The target is the death domain of human tumor necrosis factor receptor superfamily member 10A.

Target sequence: MLFFDKFANIVPFDSWDQLMRQLDLTKNEIDVVRAGTAGPGDALYAMLMKWVNKTGRNASIHTLLDALERMEERHAREKIQDLL

Starting minibinder sequence: SPSSRRAALLAMESLVSAVANGGPIDASAVKSLSRSEQRLALLFAAYAVHKKIRSLSEEEARRIIREKRDRVVKFARKNGIDSLSEDARDIFN

Backbone model:
Amino acid sequence: MLFFDKFANIVPFDSWDQLMRQLDLTKNEIDVVRAGTAGPGDALYAMLMKWVNKTGRNASIHTLLDALERMEERHAREKIQDLL
Amino acid sequence: SPSSRRAALLAMESLVSAVANGGPIDASAVKSLSRSEQRLALLFAAYAVHKKIRSLSEEEARRIIREKRDRVVKFARKNGIDSLSEDARDIFN
Repeated sequence: MLFFDKFANIVPFDSWDQLMRQLDLTKNEIDVVRAGTAGPGDALYAMLMKWVNKTGRNASIHTLLDALERMEERHAREKIQDLL
Repeated sequence: SPSSRRAALLAMESLVSAVANGGPIDASAVKSLSRSEQRLALLFAAYAVHKKIRSLSEEEARRIIREKRDRVVKFARKNGIDSLSEDARDIFN
């Protein structure tokens, strides 16, 4: 299983817009990328590539770590709540 | 194209694994990637490393980050990929 496929299983498809907005992509940028992709794995790759291309050297590890850790924590909490 | 995108994803995963887990960095795989794809792979490798070092002392964590950076920089210089050296220094600081 590819690393990006493992990541996609942690972040629900509905949460990707939220993640990308935390990475400073605008709604229009997200919508354009999403319209151009065939499925969730392609969409995640394309959005992350858009972020890197837009931000260049300002695409910092701290921003990415914070966003991913917040999404992993939120997803885990939601799974626990669904069990109740 | 879907075939080209799949090849890029496999090469990126190879780079992420080599940097995060150790093992040889595949020069042909890295060279097949754009600079943006290389940078994204380095960001995910750094994420994987930070998850592993979370429980370590700050001194040991910094040592591991420096080790990962230096390894990529050395590889980049040997293979003439100045942008990869630049990006590794930026990401693994």

All structures and binding outcomes here are computed predictions, and none has been checked by experiment.

Q: Does the binder variant R5->L/D90->Q bind the target better or worse than the starting design?

A: Neither; predicted binding is about the same, so the starting design stays. Binder R5, on helix 1, forms a salt bridge with target D42 and rests against target Y45, while binder D90, on helix 5, only grazes target R57. Both substitutions remove a charge. The new side chains cannot be placed reliably, but the outcome suggests that the salt bridge is dispensable.

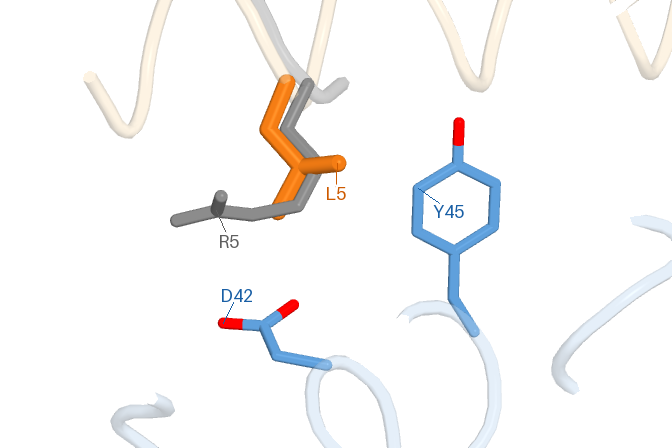
Close-up of R5->L, with the old side chain in gray, the new one in orange, and target D42 and Y45 in blue. Throughout, dashed lines are the polar contacts of just the one model drawn; the text counts only contacts that most of the models share.

Q: What does L43->E do to binding?

A: Predicted binding weakens, and the substitution is dropped. Binder L43, on helix 3, nestles against target W51, I61 and L64, all hydrophobic. The glutamate has no dependable modelled position, but a likely explanation is the cost of stripping water from a charged group and setting it among nonpolar neighbours.

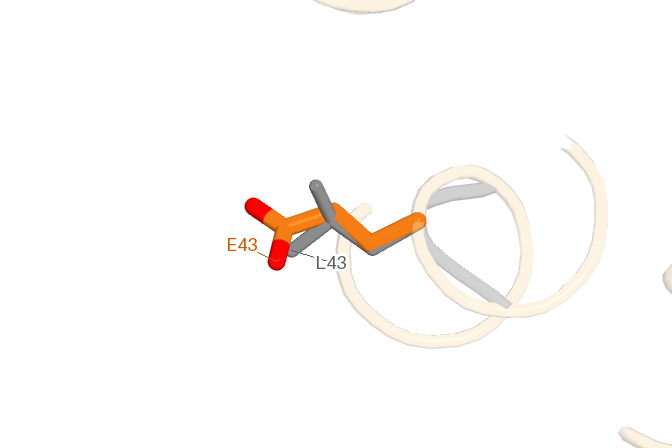
Close-up of L43->E, with the old binder superimposed on the new pose.

Q: Is the binder worse after E13->M/E86->Q than the best design so far?

A: Yes, it is predicted to bind worse, and neither substitution is kept. Binder E13, on helix 1, lies against target L2 and F3 and hydrogen-bonds to the backbone of F3. Binder E86, on helix 5, just brushes target R57. A methionine side chain is a poor replacement in that hydrogen bond, which may explain the loss. However, the variant's structure is uncertain, and either substitution could be responsible.

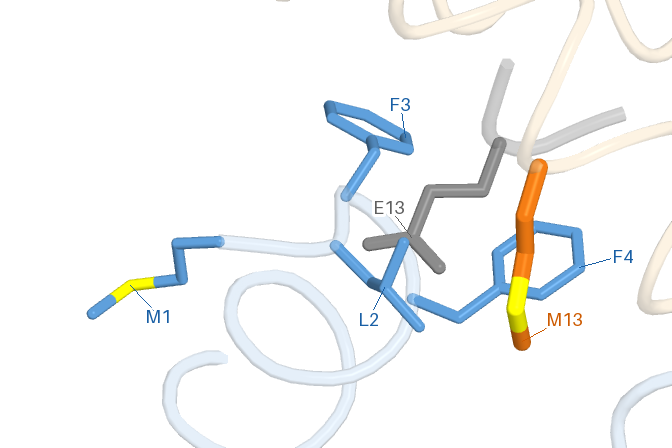
Close-up of E13->M with target M1, L2, F3 and F4.

Q: Should we expect R5->K/A46->M to raise or lower affinity?

A: It is expected to do neither, so we stay with the starting design. Binder K5 still touches target Y45 but lacks arginine's salt bridge to target D42. On helix 3, binder M46 meets target I61 just as alanine does, so the longer side chain finds no new partner. Nearby, binder E13 gains packing and a backbone hydrogen bond with target F4, but approaches the like charge of target D5. Binder L9 loses target F4, and binder L10 loses target L2. These gains and losses may cancel.

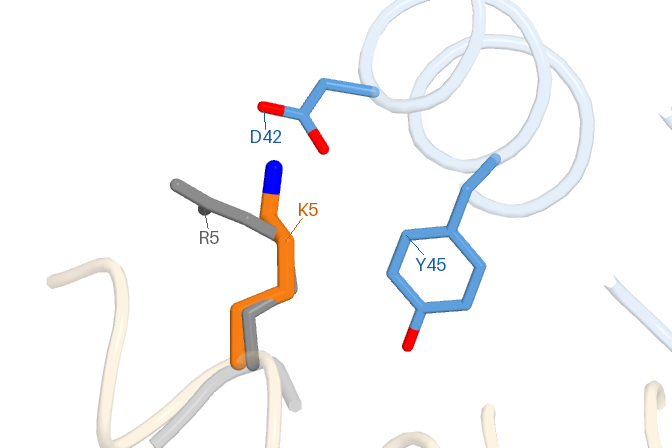
Close-up of R5->K with target D42 and Y45.

Q: Would the R5->A variant lose its grip on the target?

A: No, its predicted grip is about the same, and it is not carried forward. Alanine cannot form the salt bridge to target D42 and offers little surface to target Y45. Although the new contacts are unresolved, this lone substitution is cleaner evidence that binder R5 contributes little.

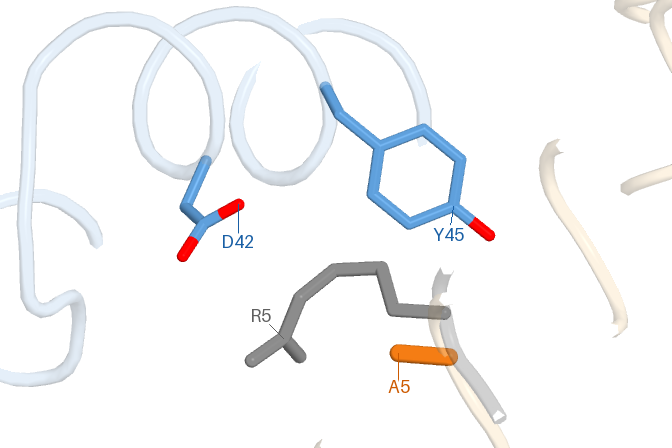
Close-up of R5->A with target D42 and Y45.

Q: Does R5->N/D90->Y bind better or worse than the best design so far?

A: Neither; the prediction is roughly level, and the starting design stands. A neutral amide replaces the arginine beside target D42 and Y45, and an aromatic ring replaces the aspartate that skims target R57. We cannot say where either settles, but the result fits a tolerant binder position 5 and shows no evident benefit from more bulk at 90.

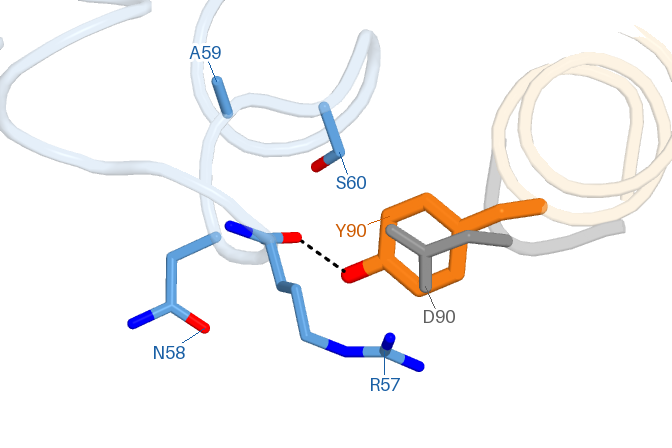
Close-up of D90->Y with target R57, N58, A59 and S60.

Q: What consequence does F44->A have for binding?

A: Essentially none is predicted, and phenylalanine stays. Binder F44, on helix 3, presses against target F3, F4 and L48, whereas alanine reaches only F3. Helix 1 contacts change too: binder R5 loses target D42 and Y45, and binder L9 loses target F4, while binder E13 gains hydrogen bonds to the backbone of target M1 and L2. Removing a large ring from a hydrophobic patch is usually costly. The new bonds may compensate, but the contacts do not fully explain this tolerance.

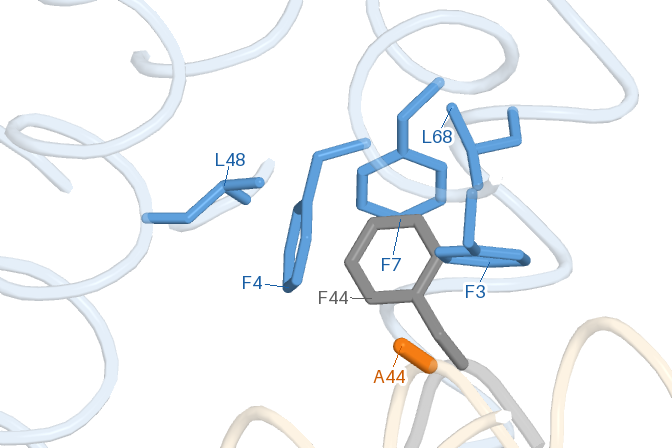
Close-up of F44->A with target F3, F4, F7, L48 and L68.

Q: Does E13->A/F44->V make a worse binder than the best design so far?

A: No, it is predicted to bind about as well, and we keep the starting design. Alanine gives up the carboxylate that bonds to the backbone of target F3, and valine offers less surface than phenylalanine to target F3, F4 and L48. No trustworthy structure shows how this is absorbed. The result cautions against blaming the earlier E13->M/E86->Q loss on a missing hydrogen bond alone.

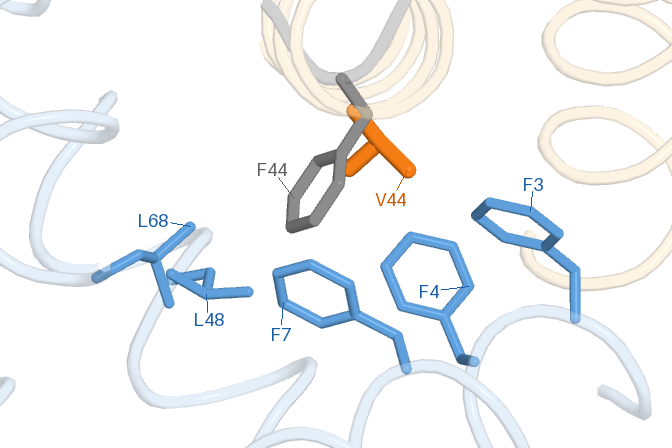
Close-up of F44->V with target F3, F4, F7, L48 and L68.

Q: Is S36->E expected to enhance or reduce affinity?

A: It is expected to enhance it, and this variant becomes the best design so far. Binder S36, on helix 3, hydrogen-bonds to target N53. Glutamate trades that bond for packing against target V52 and N53. Its longer side chain probably covers more of the target's surface; no salt bridge appears that would credit the charge itself.

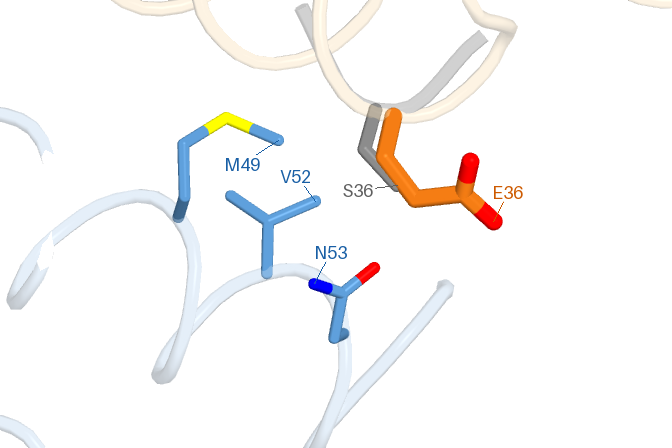
Close-up of S36->E with target M49, V52 and N53.

Q: With binder E36 in place, would R39->W loosen the grip?

A: No, the modelled grip stays about the same, and the variant is set aside. Binder R39, on helix 3, lies against target V52 and R57 and hydrogen-bonds to the target's loop backbone at G56, R57 and A59. Tryptophan extends the packing to A59 but keeps only the bond to A59. Elsewhere, binder R6 gains target L2 and binder E13 bonds to the backbone of target F4, while binder E36 loses target N53 and binder R35 nears the like charge of target R57. It looks like an even trade.

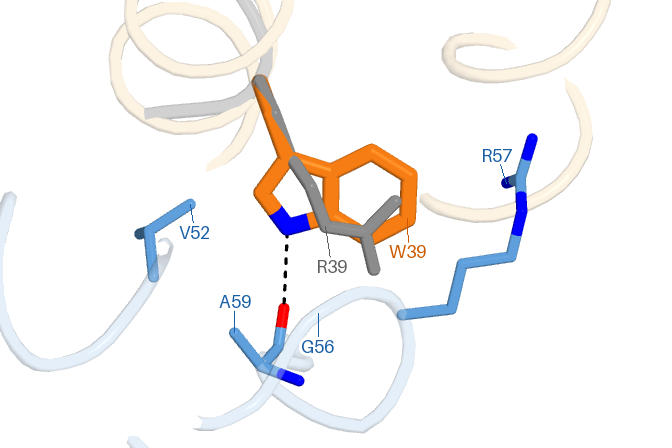
Close-up of R39->W with target V52, G56, R57 and A59.

Q: Does M12->Q/R39->W bind better or worse than the best design so far?

A: Far better, by prediction, and both substitutions are carried forward alongside S36->E. Binder M12, on helix 1, touches target F4 and Y45. Glutamine keeps both contacts and adds a hydrogen bond to Y45, whose hydroxyl suits an amide partner. Binder W39 meets the loop as in the previous variant. Target Y45 also loses its hydrogen bond with binder E37 and gains packing from binder L40, and binder H50 reaches target I61. Since R39->W alone changes little, the gain appears to need Q12, though we cannot tell whether it also needs W39.

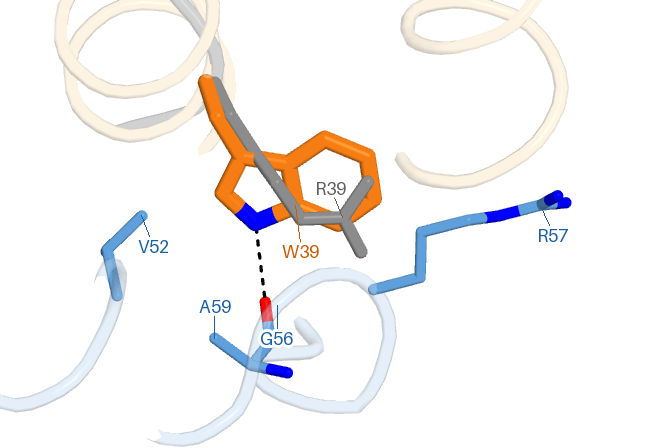
Close-up of R39->W in the M12->Q/R39->W variant, with target V52, G56, R57 and A59.

Q: What happens to binding when E13->D is added?

A: Predicted binding strengthens, giving a new best design so far. Aspartate keeps the charge, the contact with target L2 and the hydrogen bond to the backbone of target F3, but no longer lies against F3. Binder L10 gains target L2 and binder Y47 gains target I10, while binder L40 loses target F4. Making the same bond with a shorter side chain may let the neighbouring surfaces fit more closely.

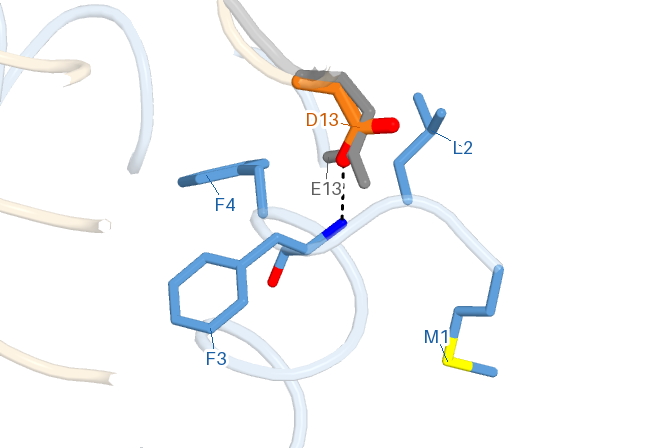
Close-up of E13->D with target M1, L2, F3 and F4.

Q: Is the binder worse after F44->Y/Y47->M?

A: Yes, it is predicted to be far worse, and both helix 3 substitutions are discarded. Binder Y44 touches target F3, F4, F7 and L48, as F44 now does, but brings a hydroxyl into this nonpolar patch with no hydrogen bond to the target. Binder Y47 spans target F7, I10, L65 and L68, whereas methionine meets F7, I61 and L64. Binder Q12 and L40 gain target F4, but binder L10 loses target L2 and binder H50 loses target I61. A buried hydroxyl, the lost ring at 47, or both could be responsible.

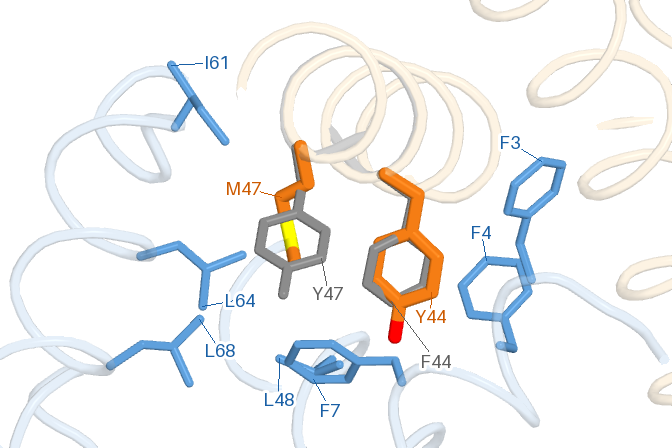
Close-up of F44->Y/Y47->M with target F3, F4, F7, L48, I61, L64 and L68.

Q: Should Y47->L raise or lower affinity?

A: Neither is expected, so tyrosine stays. Leucine keeps target F7 and exchanges target I10, L65 and L68 for F3 and I61, apparently swapping one adequate set of hydrophobic contacts for another. Binder position 47 therefore seems not to need a ring. That shifts suspicion toward F44->Y in the previous variant, although methionine need not behave like leucine.

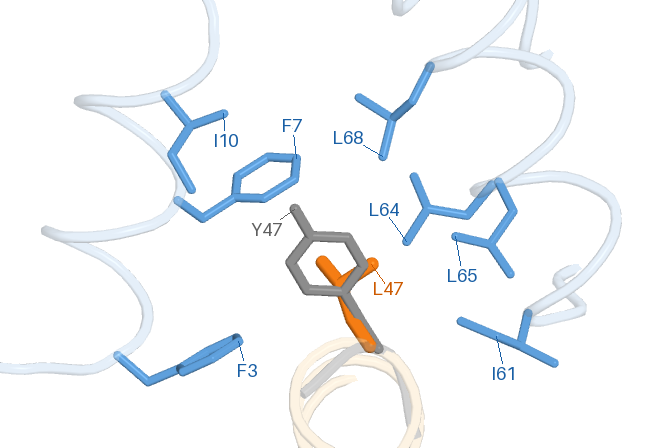
Close-up of Y47->L with target F3, F7, I10, I61, L64, L65 and L68.

The best design overall carries M12->Q/E13->D/S36->E/R39->W. Its interface is modelled with confidence, and it is predicted to bind far better than the starting design.

Final sequence: SPSSRRAALLAQDSLVSAVANGGPIDASAVKSLSREEQWLALLFAAYAVHKKIRSLSEEEARRIIREKRDRVVKFARKNGIDSLSEDARDIFN

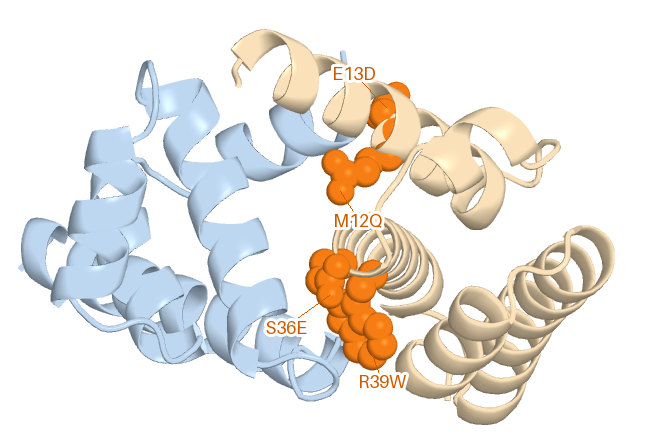
The whole final complex, with the target in pale blue, the binder in pale orange, and side chains that differ from the start as orange spheres.

For this target, the predictions favor a hydrophobic face on binder helix 3. Binder L40 covers target Y45, L48, M49 and V52, binder L43 meets target W51 and I61, and binder F44 and Y47 cover the patch around target F3, F7 and L68. From helix 1, binder L9 and L10 add nonpolar contact at target L2.

Around that core, they favor an amide at binder position 12 to bond with target Y45, a short acid at 13 for the backbone of target F3, and glutamate at 36 against target V52 and N53. Tryptophan at binder position 39 fits the target's loop, though it shows no gain alone. Binder position 5 accepts varied side chains, and smaller nonpolar ones can be tolerated at 44 and 47. The predictions argue against an acid at binder position 43, against E13->M/E86->Q, and most strongly against F44->Y/Y47->M, where a polar group in the target's hydrophobic patch is the suspected cause.